A helical minibinder against a SymE family toxin

The surface covered by the binder was a patch of strands, loops and a helix on a SymE family toxin, part of a type I addiction module from Enterobacterales. It combined exposed tryptophans, acidic side chains and backbone groups available for hydrogen bonding. The binder, 76 residues long, met it with its second and third helices.

Target sequence: MELTFIKESIPELTFTGNTLARNGFTPGTRFVLQHKPPVLYVTVVNDNATWEGLCEASQHNPTLCADWVRDDGHLVIGGDWLTDIGITEAGHVDAATTPGIIIIQRRRDGILRV

Starting binder sequence: SRLEKARELFEEAINNNSQKTFLSFIRVIYGMLGPKANQVKSLATKAFLAAKKASDEEKKKIIEDMIEIVKEFKAR

A model of the two together, with the target as the first chain:
Amino acid sequence: MELTFIKESIPELTFTGNTLARNGFTPGTRFVLQHKPPVLYVTVVNDNATWEGLCEASQHNPTLCADWVRDDGHLVIGGDWLTDIGITEAGHVDAATTPGIIIIQRRRDGILRV
Amino acid sequence: SRLEKARELFEEAINNNSQKTFLSFIRVIYGMLGPKANQVKSLATKAFLAAKKASDEEKKKIIEDMIEIVKEFKAR
Repeated sequence: MELTFIKESIPELTFTGNTLARNGFTPGTRFVLQHKPPVLYVTVVNDNATWEGLCEASQHNPTLCADWVRDDGHLVIGGDWLTDIGITEAGHVDAATTPGIIIIQRRRDGILRV
Repeated sequence: SRLEKARELFEEAINNNSQKTFLSFIRVIYGMLGPKANQVKSLATKAFLAAKKASDEEKKKIIEDMIEIVKEFKAR
């Protein structure tokens, strides 16, 4: 799974590539974002009625955002949710993928200055 | 204004079924609404996908309703 990150003017993270599609994030696939700091979850939603219900639920639950994979196969995430979990450059991104789920968090820095 | 730009982009995205222009609209929304943008994005996403089969009159209403939603979130 390949990614790019744009810091300015609005933080934006884009996933692409065959690994993305093989895990169920194919062009046109609907998904939901869940903002649960320090983690951002991306989950496929195959049932359109369920996905539309999540669109409505997001009005009362500010941790949810409904979205979809673009026709070009790009999965684009933007906004303050990225910086809220500590992502301000590409090197910060830790993105684990399983079928139907991407788990995004800031890459753990294991080095302390001693 | 950024609201006027958002309207222009959303209207173009809806009328031309343009995912590129829709993404440009979302980028403006992120700049305008900050943390609140994702709630609007969910509604805009549903509206954009539903508009593919909408009549010209239905598209006009979709656009007007979305801009009122943006105004409401901006005012918060």

All structures and outcomes here came from computational prediction, and real binding may differ. Each mutant was compared with the working design, the best sequence found up to that point.

The Tyr30Leu mutant looked, in the prediction, like a far better binder than the starting design. In binder helix 2, Tyr30 had rested against target Ile10, Gly78 and Gly79 and hydrogen-bonded to the Gly78 backbone. Leucine kept the packing without that bond, and a salt bridge from binder Lys46 to target Glu56 also disappeared. Glycines let a neighbour come close to the backbone, so a compact nonpolar side chain may have fitted better. This mutant became the working design.

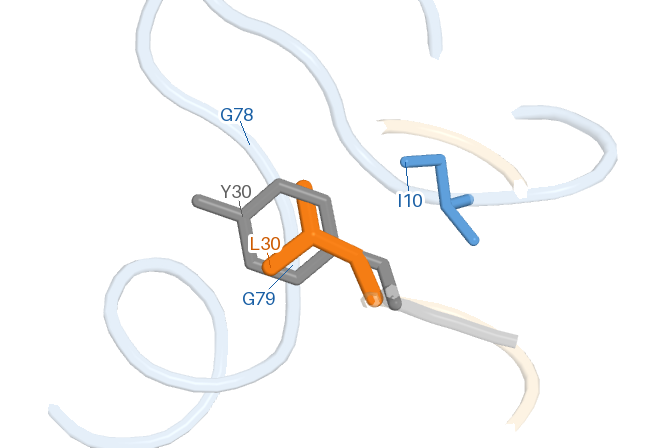
Tyr30Leu beside target Ile10, Gly78 and Gly79, with the old side chain in gray, the new one in orange and target residues in blue. Only one of the repeated predictions is pictured each time, with dashes for its possible hydrogen bonds; the text goes by what most predictions agree on, which may be fewer bonds.

With Lys46Gln, predicted affinity fell sharply. Lys46, in binder helix 3, had lain against target Glu52 and Cys55, and the mutant could not be placed reliably on the target. Even without its salt bridge, lysine may have offered useful positive charge near this acidic helix.

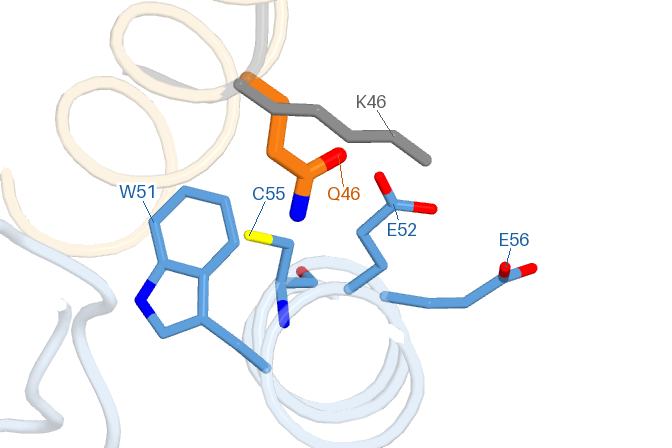
Lys46Gln, overlaid on the earlier pose, with target Trp51, Glu52, Cys55 and Glu56.

Much weaker binding was computed for Phe48Met. Both side chains touched target Trp68 from helix 3, so the loss of a partner was not the explanation. A flexible methionine perhaps matched the flat indole less well than a rigid ring did.

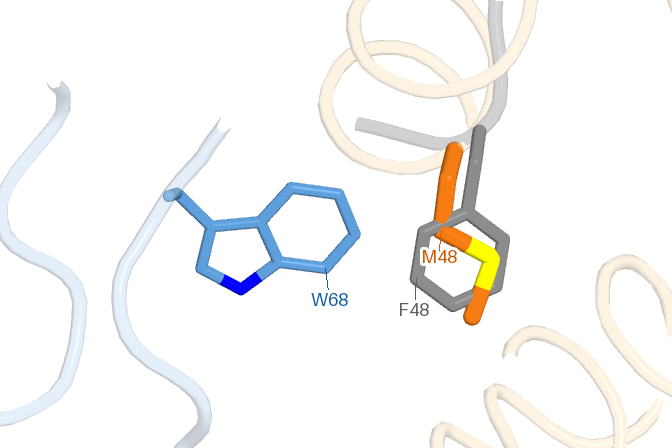
Phe48Met next to target Trp68.

Gln39Pro seemed to hurt predicted binding badly. Early in helix 3, Gln39 had hydrogen-bonded with target Gln59 through the backbone of each residue. Proline, which cannot donate a hydrogen bond, merely leaned on Ser58 and Gln59, and binder Leu23 lost its contact with target Val76. The missing bonds were a plausible cause.

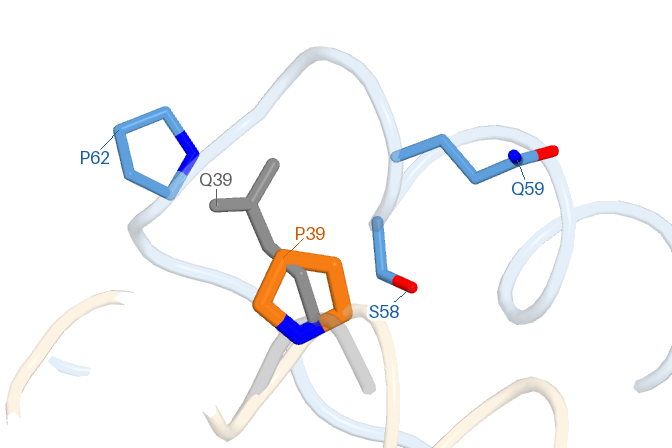
Gln39Pro with target Ser58, Gln59 and Pro62.

The Lys41His mutant was modelled as a far worse binder than the working design. Lys41 had reached from helix 3 along target Cys65 to form a salt bridge with Asp67. The mutant had no dependable docked structure, but histidine, being shorter and mostly neutral, would probably struggle to replace that pairing.

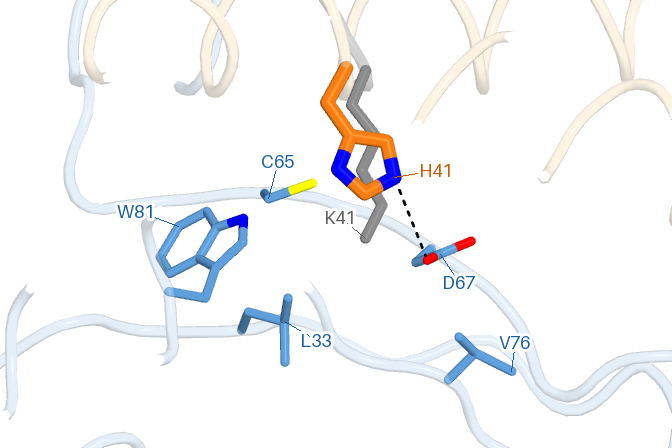
Lys41His among target Leu33, Cys65, Asp67, Val76 and Trp81.

Expected affinity also dropped steeply with Arg27Ala. From helix 2, the arginine had touched target Ile10 and made a salt bridge with Glu12. Alanine has neither the reach nor the charge for this, which may explain why the mutant's position on the target was uncertain.

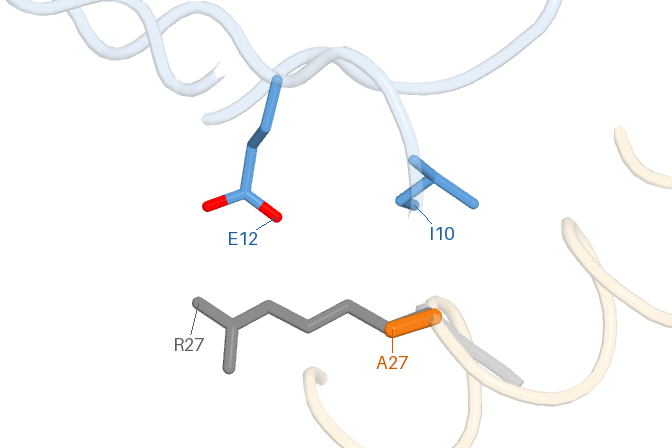
Arg27Ala, superimposed on the earlier pose, with target Ile10 and Glu12.

For Ser42Leu, the calculation gave far weaker binding and no trustworthy arrangement of the complex. Ser42, in helix 3, had hydrogen-bonded to target Ser58 and the backbone of Ala66. Leucine lacks the hydroxyl and was probably too bulky for such a close approach.

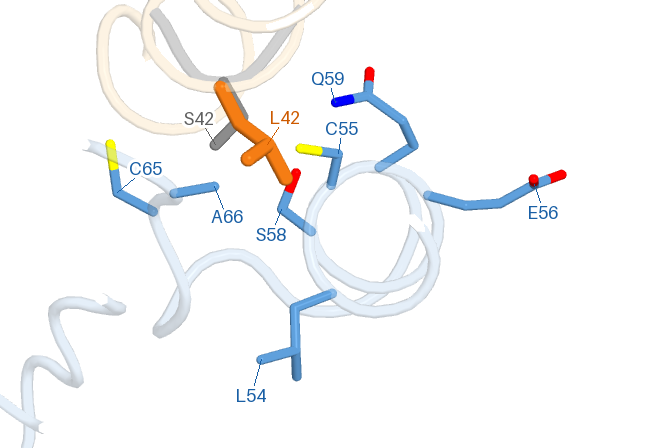
Ser42Leu, placed on the earlier pose, near target Cys55, Ser58, Gln59 and Ala66.

Gln19His appeared to do serious harm to modelled binding. Gln19, in helix 2, had lain against target Trp68 and Asp71, hydrogen-bonding to both the side chain and the backbone of the aspartate. The mutant's placement was unreliable. Although histidine is polar, its ring may have been unable to reproduce the geometry of the flexible amide.

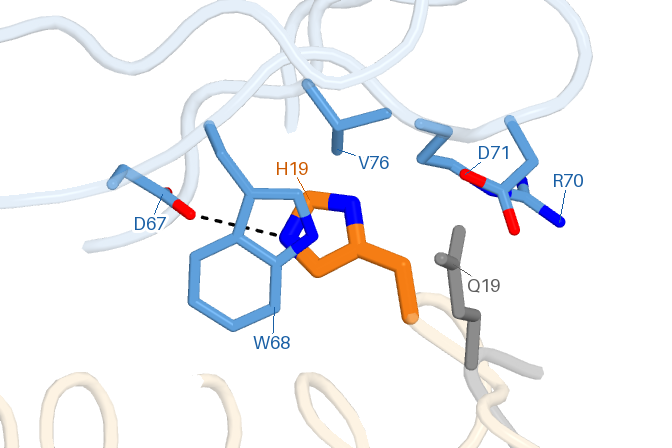
Gln19His near target Trp68, Arg70 and Asp71.

The Phe48Leu mutant came out as a much poorer predicted binder than the working design. Leucine still met target Trp68, but binder Leu23 left target Val76, and the backbone of binder Gln39 lost its hydrogen bond to target Gln59. Together with the methionine result, this suggested that position 48 needed an aromatic ring as well as hydrophobicity.

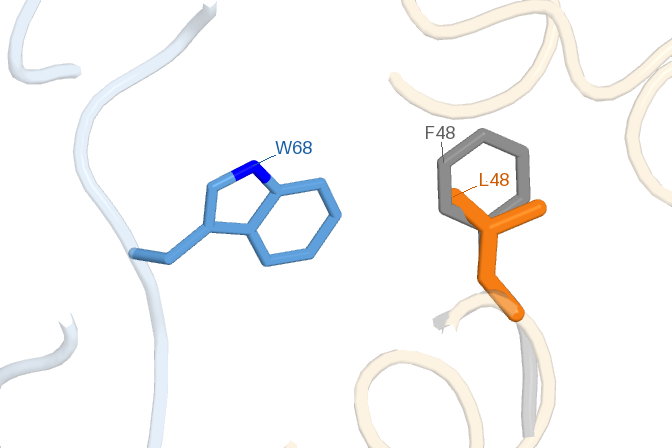
Phe48Leu against target Trp68.

Predicted affinity increased with Thr45Ser. Thr45, in helix 3, had contacted target Trp51 and Trp68. Serine kept those partners and added a hydrogen bond to the backbone of target Ala66, while binder Lys46 gained contact with Trp51. Removing the methyl group may have let the hydroxyl turn toward the backbone. The substitution was carried forward, making Tyr30Leu + Thr45Ser the working design.

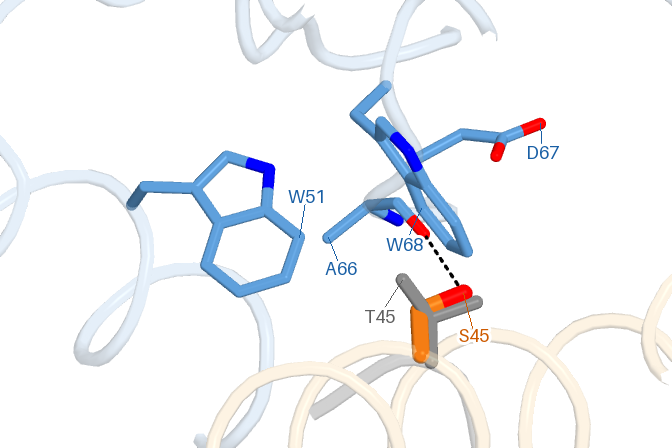
Thr45Ser with target Trp51, Ala66, Asp67 and Trp68.

Weaker binding was computed for Leu43Ile. Either isomer rested on target Gln59, but with isoleucine the backbone of binder Gln39 no longer hydrogen-bonded to that residue. Isoleucine branches closer to the main chain and might have disturbed the fit of helix 3 one turn away.

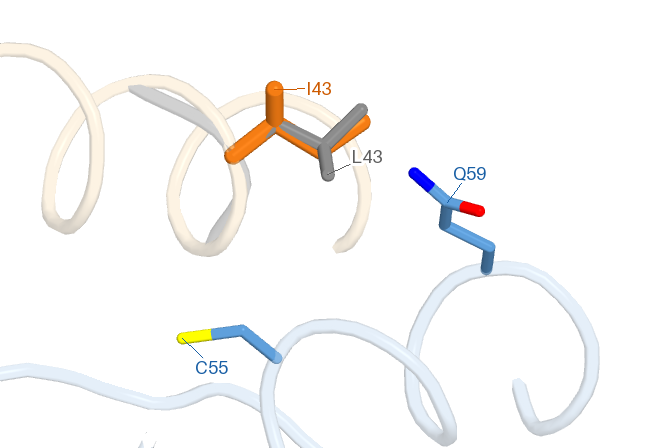
Leu43Ile near target Cys55 and Gln59.

Phe22Trp seemed very damaging to predicted binding. Like the phenylalanine, tryptophan reached target Trp68 from helix 2. Binder Ser42 gained contact with target Cys55, while binder Lys46 lost contact with target Trp51. The larger ring may have shifted the binder, though these small changes hardly explained the size of the drop.

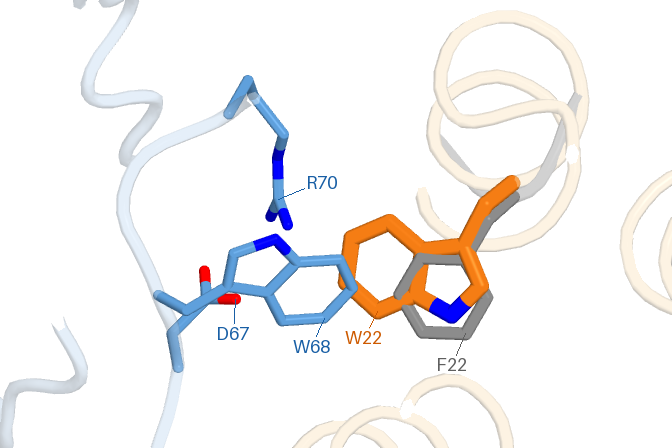
Phe22Trp beside target Asp67, Trp68 and Arg70.

The Pro35Ser mutant looked like a far worse binder in the model, which could not settle on how it docked. Pro35, near the start of helix 3, had only grazed target Asp80 and Trp81, so its contacts explained little. Its rigid ring may instead have helped shape the binder's backbone.

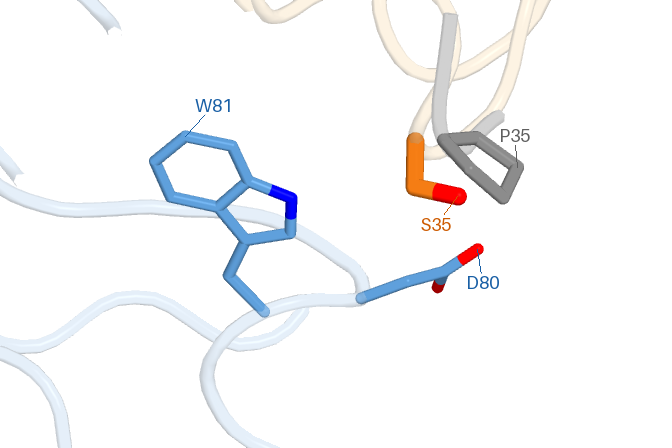
Pro35Ser, overlaid on the earlier pose, with target Asp80 and Trp81.

With Asn38Lys, expected affinity decreased greatly. Asn38, in helix 3, had nestled against target Cys65 and Trp81, and no convincing complex emerged for the mutant. A long, charged side chain probably suited these uncharged neighbours less well than a short amide.

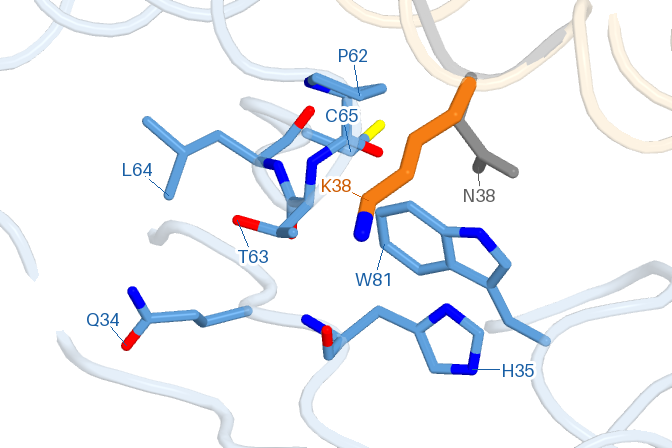
Asn38Lys, set on the earlier pose, near target Leu64, Cys65 and Trp81.

The prediction for Leu23Tyr was much weaker binding. Leu23, in helix 2, had contacted target Val76, whereas tyrosine lay against Trp68 and Arg70. Binder Lys46 also lost touch with target Trp51. The ring may have been too large for the leucine's site, and its new partners apparently did not compensate.

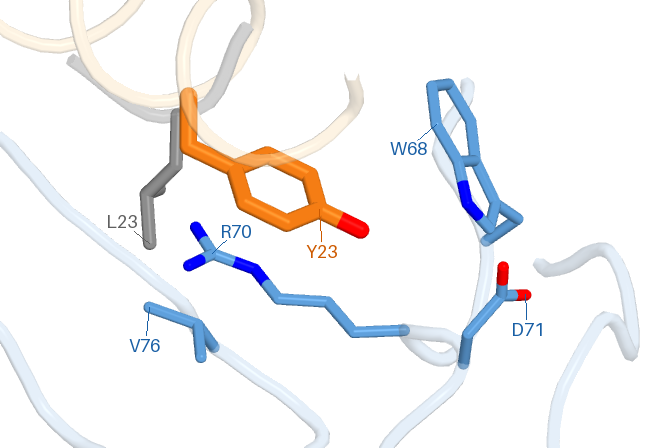
Leu23Tyr with target Trp68, Arg70, Asp71 and Val76.

Leu49Pro appeared to impair computed binding severely, leaving the binder's placement in doubt. Leu49 had covered parts of target Trp51 and Trp68. Proline offers less nonpolar reach and breaks the hydrogen bonding of a helix, so it probably compromised both the packing and helix 3 itself.

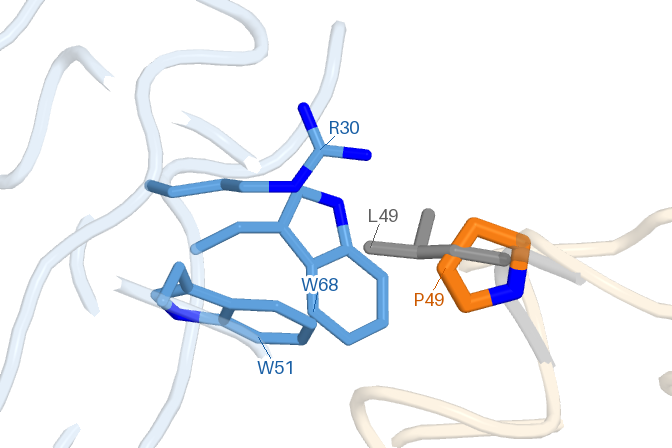
Leu49Pro, superimposed on the earlier pose, with target Arg30, Trp51 and Trp68.

The best design overall was Tyr30Leu + Thr45Ser. It was predicted to bind far better than the starting design, and its interface was modelled with confidence.

Final binder sequence: SRLEKARELFEEAINNNSQKTFLSFIRVILGMLGPKANQVKSLASKAFLAAKKASDEEKKKIIEDMIEIVKEFKAR

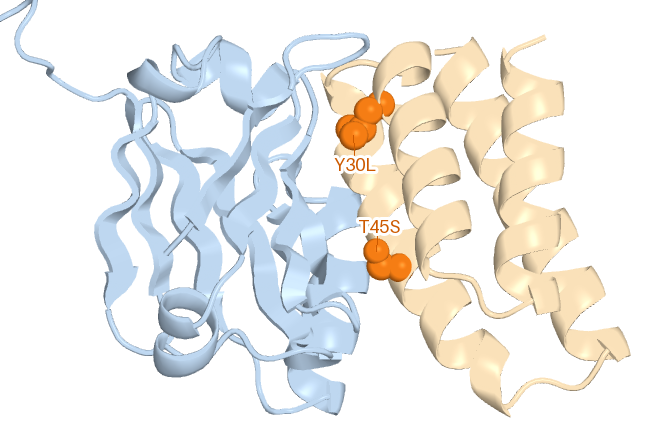
The final complex, with the target in pale blue, the binder in pale orange and the side chains that differ from the start as orange spheres.

The predictions favored a close nonpolar fit around the target's tryptophans, with binder Phe22 and Phe48 on Trp68, and Leu49 on both Trp51 and Trp68. Elsewhere they favored leucine at binder position 30 over target Ile10, Gly78 and Gly79, at 23 against Val76, and at 43 against Gln59.

Among polar groups, they favored small serines at binder positions 42 and 45 for bonding to the target's Ala66 backbone, and neutral amides at 19, 38 and 39, facing Asp71, Trp81 and Gln59 respectively. Long, positively charged side chains suited the acidic sites: binder Arg27 at target Glu12, Lys41 at Asp67, and Lys46 near Glu52.

The predictions argued against removing those charges, adding bulk at binder positions 22, 23, 38 or 42, and giving up the aromatic ring at 48. They also disfavored proline at 39 or 49, while the existing Pro35 was better kept than exchanged for serine.